User: The target is the outer membrane protein OmpA-like peptidoglycan-associated protein from Streptomyces.

Target sequence: MTHELQAEVLFSRDSARLGGSARSRIASIAREIEQRAATRVRVAGFTDDLGSSTHGDVLSKQRADAVRDVLASELRPTAITVESRGFGERHPVASNATEAGRMKNRRVEISFT

Starting nanobody, numbered sequentially: EVQLVESGGGLVQPGGSLRLSCAASGFTISDYAMSWVRQAPGKGLEWIGRIGMIGTIHYNPSLKSLVTISRDNSKNTLYLQMNSLRAEDTATYYCAKADRSPITYYYLGGLDYWGQGTTVTVSS

Folding the sequences together gives this model.
């Protein structure tokens, strides 16, 4: 199961700080994880191709970590593994040549099994 | 400097109720998972429950009917309401702050700061 969340929904501009509506959405995903009895959760962060590759790597990891921290804090204290990674600008899902495509690439993906 | 100060303990009759407070300073309480833990005289640590960053609460199933955890972010304070107290609930009660990450694969795991505790005695 995979949820894809746009960065503009989750974070302030150029930040890994989560807003209030983002926290509510993440709490909803935590409930689904428990309902499905998942034992492994992966959080992946991505950017567009603007700015340096190094900046994208750092920001995407910080964003993934912020989402992971909230998820882990909301989950039942059992043997659920929650991991996070930043991928920077790698693995675009749309063209980076347009702002619309870049908006789709700026995302966090939450998958669980 | 991180500090956690529990209060509200004391002597209470069986069947009585008590509300414990945990005042936090040096950090924002809603930025971490927070737990209540107790230790009866001569016994090991027993996890009571945890409140997550957004406020989801998980309880020890054996204590779920006796306790309610709540948090007041404006006062940076965690609460434990206890009802229908029994002699076996006599213990020192602690609040504890979880580490940010990884937060919890374990009930008592990842608790990096503990308060001094407040003692509850349930006796006639």
């Amino acid at each position: 199961m995979t949820h894809e969340l746009q960065a503009e929904v989750l974070f302030s501009r150029d930040s890994a700080r989560l807003g209030g509506s983002a926290r509510s959405r993440i709490a909803s995903i935590a409930r689904e994880i428990e309902q499905r009895a998942a034992t492994r959760v992966r959080v992946a962060g991505f950017t567009d191709d603007l700015g340096s590759s190094t900046h994208g790597d750092v920001l995407s990891k910080q964003r993934a970590d912020a989402v992971r921290d909230v998820l882990a804090s909301e989950l039942r204290p059992t043997a659920i593994t929650v991991e996070s990674r930043g991928f920077g600008e790698r693995h675009p899902v749309a063209s980076n040549a347009t702002e619309a495509g870049r908006m789709k690439n700026r995302r966090v993906e939450i998958s669980f099994t | 400097e991180v500090q956690l100060v529990e209060s509200g303990g004391g002597l209470v009759q069986p069947g009585g109720s008590l509300r414990l407070s945990c005042a936090a300073s040096g950090f924002t309480i809603s930025d971490y998972a927070m737990s209540w833990v107790r230790q009866a005289p001569g016994k090991g640590l027993e996890w009571i429950g945890r409140i997550g960053m957004i406020g989801t609460i998980h309880y020890n199933p054996s204590l779920k009917s006796l306790v309610t955890i709540s948090r007041d972010n404006s006062k940076n304070t965690l609460y434990l309401q206890m009802n229908s107290l029994r002699a076996e609930d006599t213990a020192t009660y602690y609040c504890a702050k979880a580490d940010r990450s990884p937060i919890t694969y374990y009930y008592l795991g990842g608790l990096d700061y503990w308060g001094q505790g407040t003692t509850v005695t349930v006796s006639s």

All structures and binding effects are predictions from modelled interfaces, not measurements.

Suppose I introduce R100L, S101I and Y105F into the binder. What happens to binding?

Expert: Predicted binding decreases sharply. In CDR3, leucine cannot keep R100's salt bridge to target D69, and F105 loses the tyrosine's packing against target I80. Position 101 has no stable contact either way. Both losses may contribute.

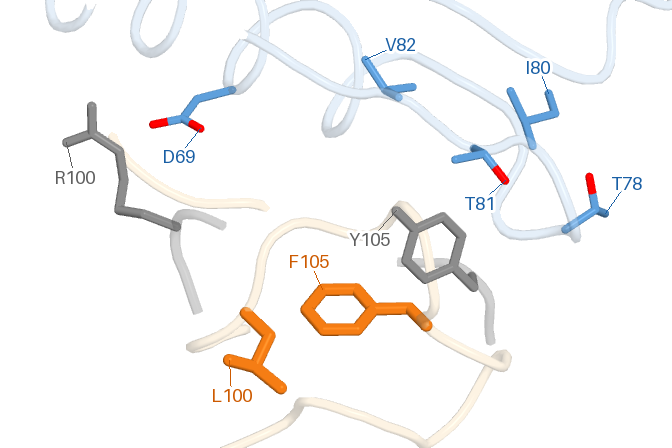
Y105F and R100L near target D69, T78 and I80, with old side chains gray, new ones orange and target residues blue. In every panel, a dashed line is a polar contact in that particular model; only those that persist from model to model count as bonds in the text.

User: Do R50L, T104M and Y105H bring about stronger binding than the parent sequence's?

Expert: No, modelled binding weakens. L50 in CDR2 still rests against target P77 but cannot donate arginine's hydrogen bond to the target L75 backbone. H105 loses target I80, and position 104 only grazes the surface before and after. Binder D31's salt bridge to target R23 also disappears.

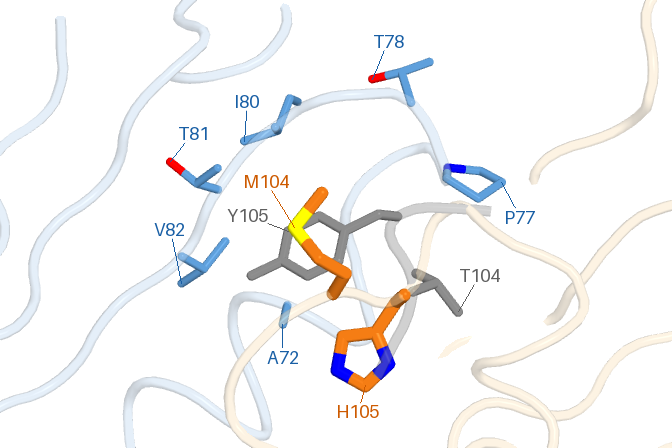
Y105H and T104M near target A72, P77 and I80.

User: Should the D31S, R50Y, G52N mutant bind worse than the parent sequence?

Expert: Yes, it is predicted to be far worse. In the parent, D31 pairs with target R23, R50 contacts target L75 and P77, and G52 skims target S73 and E74. The mutant cannot be placed reliably, so its contacts offer no explanation.

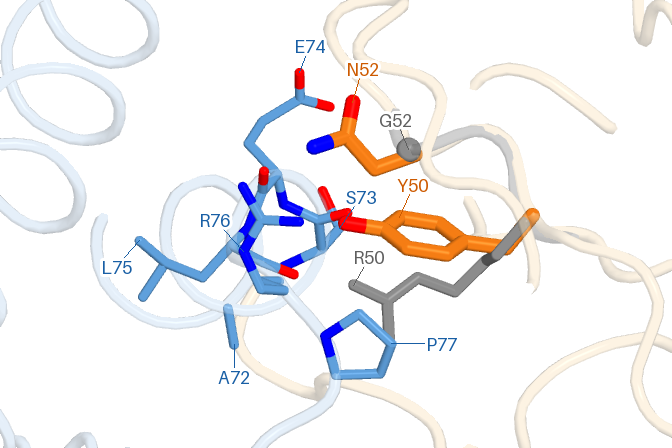
R50Y and G52N overlaid on the parent's pose, near target S73, E74, L75 and P77.

User: Would the I54A, T56S, S101N mutant outcompete the parent sequence?

Expert: Yes, the predictions suggest it would, and it becomes the parent. In CDR2, A54 gives up packing against target A27 and V70 but keeps target R23 and E74. S56 preserves threonine's hydrogen bonds to target E74, and binder G55 adds one through its backbone. N101 gains a hydrogen bond to target R68. Smaller side chains may let CDR2 settle better, though no single mutation can take the credit.

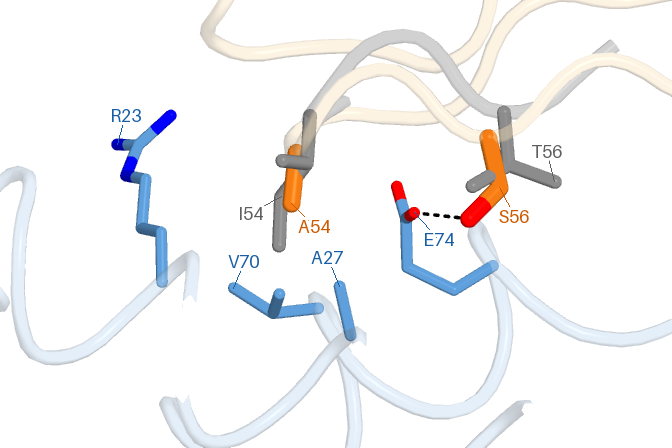
I54A and T56S beside target R23, A27, V70 and E74.

User: After S30Y, how well does this binder bind?

Expert: Better than before, by prediction, so Y30 is carried forward. This CDR1 position keeps its backbone hydrogen bond to target R23, while tyrosine adds packing against that arginine and a hydrogen bond to the target G20 backbone. The hydroxyl-tipped ring probably reaches surface that serine cannot. Binder R100 also gains packing against target D69.

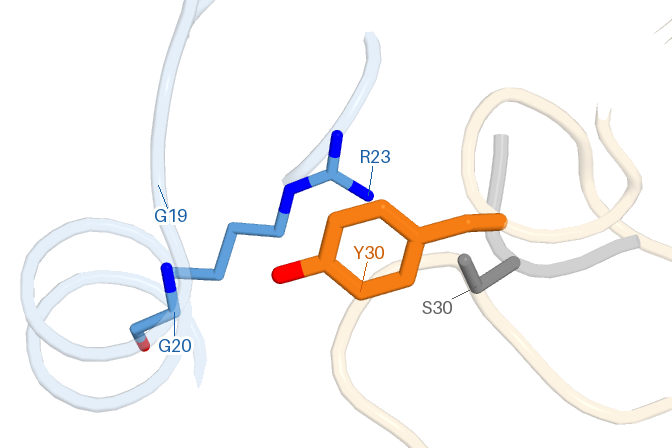
S30Y beside target G19, G20 and R23.

User: Is binding impaired by Y30S, S56T and A98G?

Expert: No, predicted binding is preserved, and the parent stays. Tyrosine's extra contacts vanish, while T56 keeps its hydrogen bonds and adds packing against target R31, which may compensate. Position 98 has no lasting contact in either form.

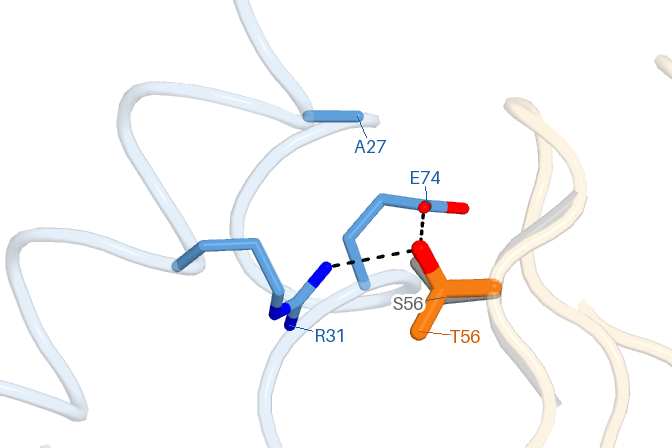
S56T beside target A27, R31 and E74.

User: What happens to binding if I introduce G52I, Y106V and Y107F?

Expert: Computed binding drops steeply. The parent's Y106 and Y107 lie against target T78 and P77, respectively, but the mutant has no dependable bound arrangement. Isoleucine may crowd the spot where G52 approaches target S73 and E74, although the tyrosine mutations could also matter.

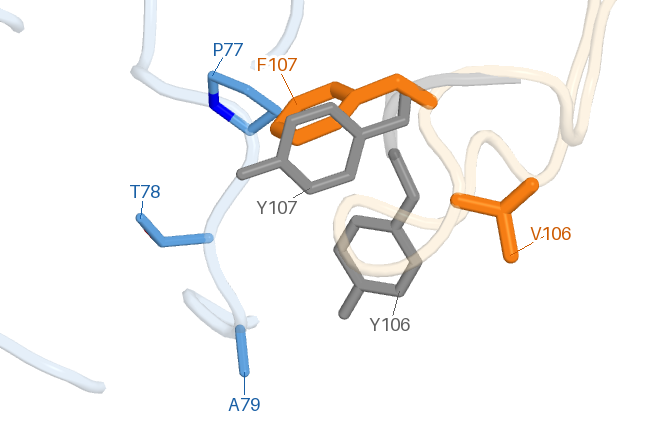
Y106V and Y107F overlaid on the parent's pose, near target P77, T78 and A79.

User: Do Y30S, A54F and S56T give stronger binding than the parent sequence?

Expert: No, predicted binding weakens greatly. F54 adds contact with target V70, but binder S30, D31 and M53 lose interactions with target R23. Since Y30S and S56T are tolerated alongside A98G, the bulky phenylalanine is the likeliest cause, perhaps by disturbing the fit around that arginine.

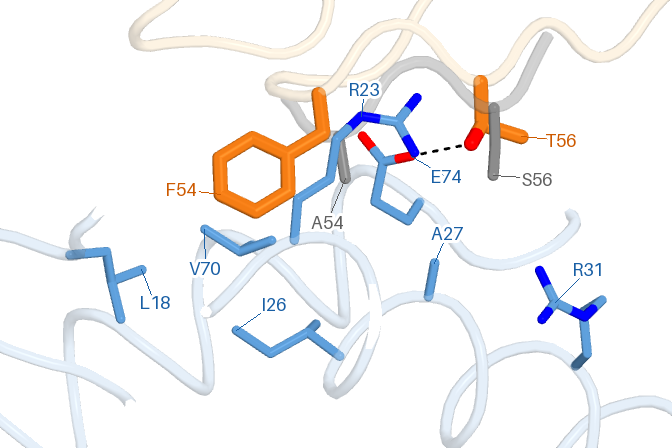
A54F and S56T among target R23, A27, V70 and E74.

User: Should G52N alone bind worse than the parent sequence?

Expert: Yes, it is expected to be far worse. No trustworthy complex emerges, so the new contacts are unknown. Glycine's small size or backbone flexibility probably matters beside target S73 and E74.

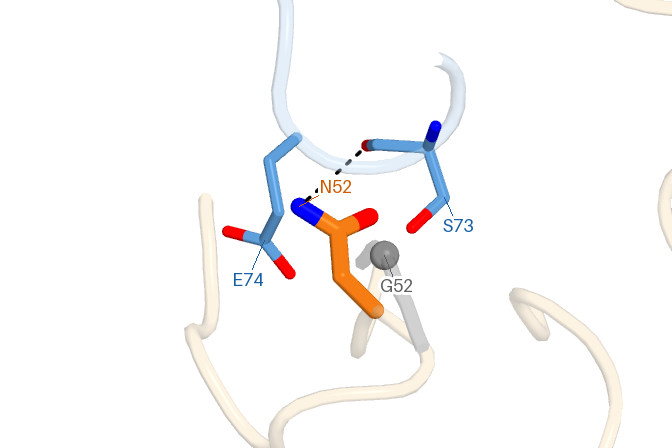
G52N beside target S73 and E74.

User: Would the T104R mutant outcompete the parent sequence?

Expert: Plausibly not; they look evenly matched in the predictions, and the parent stays. Neither threonine nor arginine makes a persistent target contact here.

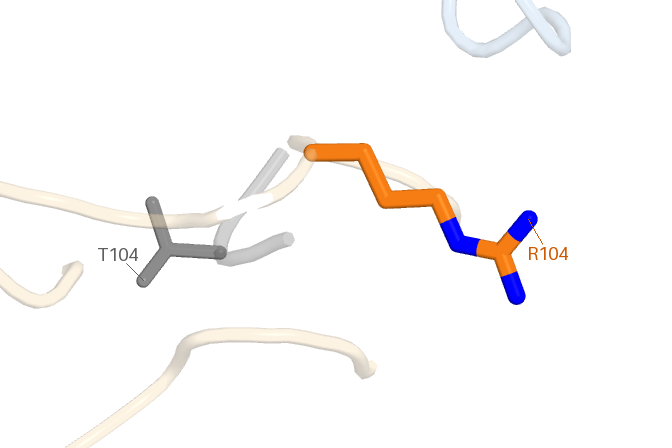
T104R with the parent overlaid on the new pose and no target residue near enough to draw.

User: How well does the binder bind after N101W?

Expert: Less well than before, by prediction. N101 only brushes target R68 in this parent, whereas tryptophan lies against target D65, and the binder's P102 and I103 backbones gain hydrogen bonds to target R68. Binder R100 loses packing against target D69, but the contacts do not clearly explain the decline.

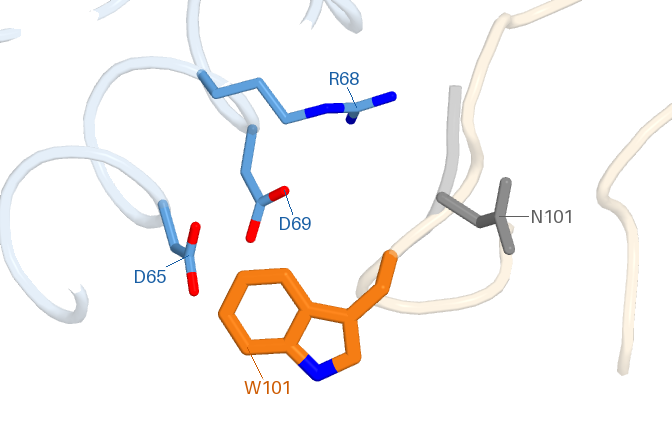
N101W beside target D65, R68 and D69.

User: Is binding impaired by A33T?

Expert: Yes, modelled binding is impaired. Both side chains at this CDR1 position merely graze target S73. Binder R100 again loses packing against target D69, but that also happens in the tolerated Y30S, S56T, A98G mutant, so the cause is unclear.

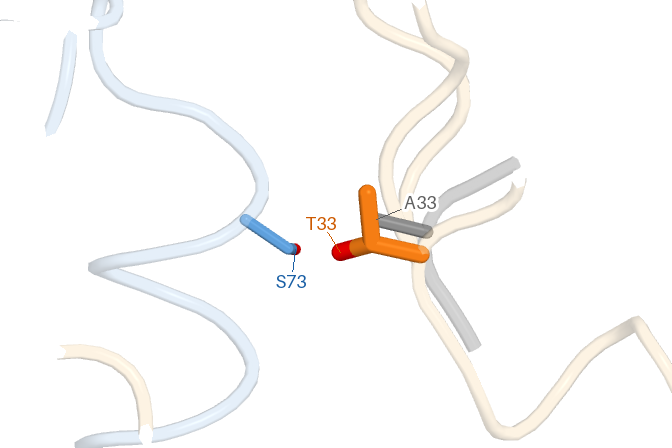
A33T beside target S73.

User: Suppose I introduce P102R, I103T and T104R. What happens to binding?

Expert: Predicted binding increases, making this the parent sequence. Proline's packing against target R68 gives way to hydrogen bonds from the R102 backbone to target R68 and D69. Positions 103 and 104 now engage: T103 sits against target R68 and T81 and pairs backbone to backbone with target V82, while R104 hydrogen bonds to the target T78 backbone. Binder N101 and Y105 gain hydrogen bonds to target D69, though some packing is lost elsewhere.

Removing proline frees a backbone NH and may let CDR3 reshape. T104R alone is neutral, so any benefit from it seems to depend on its neighbours.

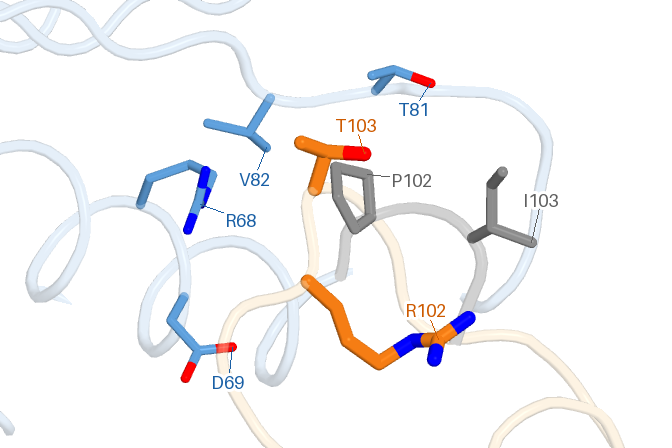
P102R and I103T beside target R68, D69, T81 and V82.

User: Do S56P, R104K and Y105T strengthen binding over the parent sequence?

Expert: No, computed binding is much weaker. P56, with neither a hydroxyl nor a backbone NH, loses serine's hydrogen bonds to target E74, and binder G55 loses its own. K104 drops the bond to target T78. T105 gains bonds to the target R76 and T78 backbones but gives up target D69 and S73. The blame cannot be divided among the three.

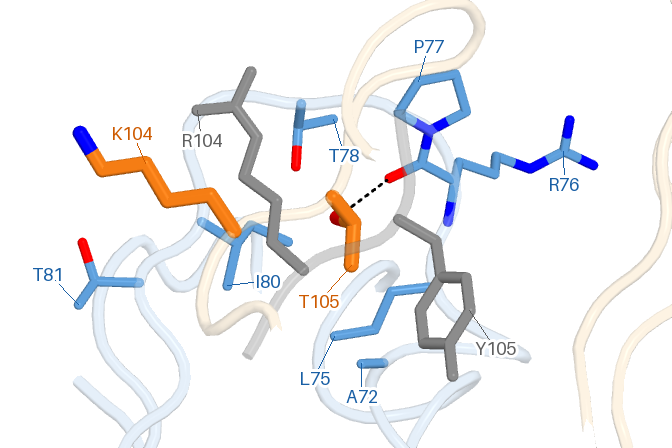
Y105T and R104K near target A72, R76, T78 and I80.

User: Should the G52T mutant bind worse than the parent sequence?

Expert: Yes, far worse in the predictions. Threonine presses against target S73 and E74, which glycine only skims, and hydrogen bonds to the glutamate. However, binder M53 loses its backbone hydrogen bonds to both, and A54 loses its bond to target E74. A side chain here probably displaces the CDR2 backbone, consistent with the asparagine and isoleucine mutants.

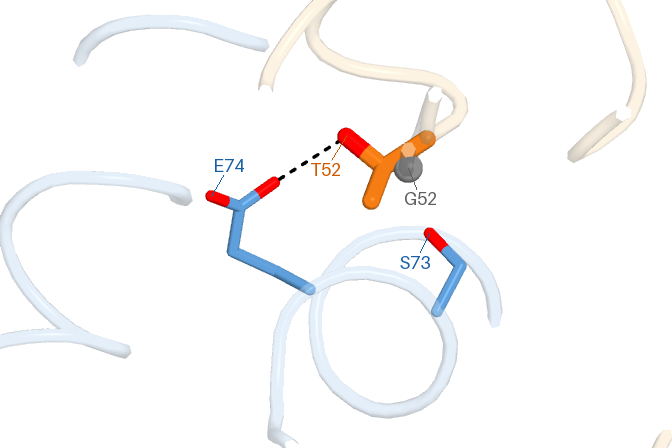
G52T beside target S73 and E74.

User: Would the Y30S, S56T, R102P mutant outcompete the parent sequence?

Expert: No, it is predicted to lose. S30 gives up packing against target R23, while T56 keeps the bonds to target E74. P102 loses the backbone bonds to target R68 and D69, and neighbouring N101 and T103 shed contacts too. Proline is the likeliest culprit, though it is not isolated here.

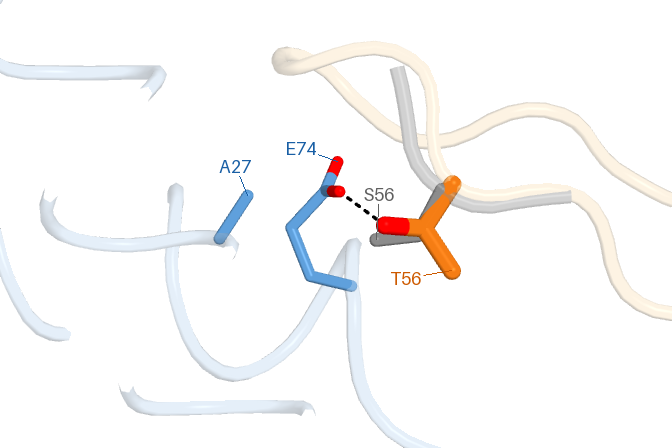
S56T beside target A27 and E74.

User: Which design is best overall, and what does this target want from a binder?

Expert: The best carries S30Y, I54A, T56S, S101N, P102R, I103T and T104R. It is predicted to bind far better than the start, with a confidently modelled interface.

Final sequence: EVQLVESGGGLVQPGGSLRLSCAASGFTIYDYAMSWVRQAPGKGLEWIGRIGMAGSIHYNPSLKSLVTISRDNSKNTLYLQMNSLRAEDTATYYCAKADRNRTRYYYLGGLDYWGQGTTVTVSS

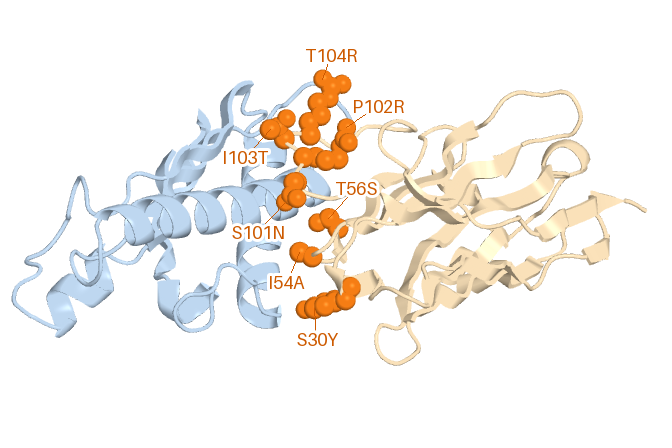
The final complex, with the target pale blue, the binder pale orange and side chains that differ from the start as orange spheres.

The predictions favor a compact CDR2 whose backbone hydrogen bonds to target S73 and E74: glycine at 52, M53 for packing, a small residue at 54, and serine or threonine at 56. In CDR1, they favor Y30 against target R23, with acidic D31 pairing with target R17 and R23. Binder W47, R50, H58 and Y107 cover the target's L75 to P77 loop.

In CDR3, the favored design surrounds target D69 with positively charged R100, aromatic, hydrogen-bonding Y105, and the backbones of N101 and a non-proline residue at 102. Polar T103 and R104 reach the target backbone at V82 and T78.

The predictions argue most clearly against replacing binder G52, and also against A33T and N101W. Bulk at 54 and proline at 56 or 102 look unfavorable, though only from combined mutations. Extra side-chain contact appears to be a poor trade when it costs the CDR2 backbone its hydrogen bonds.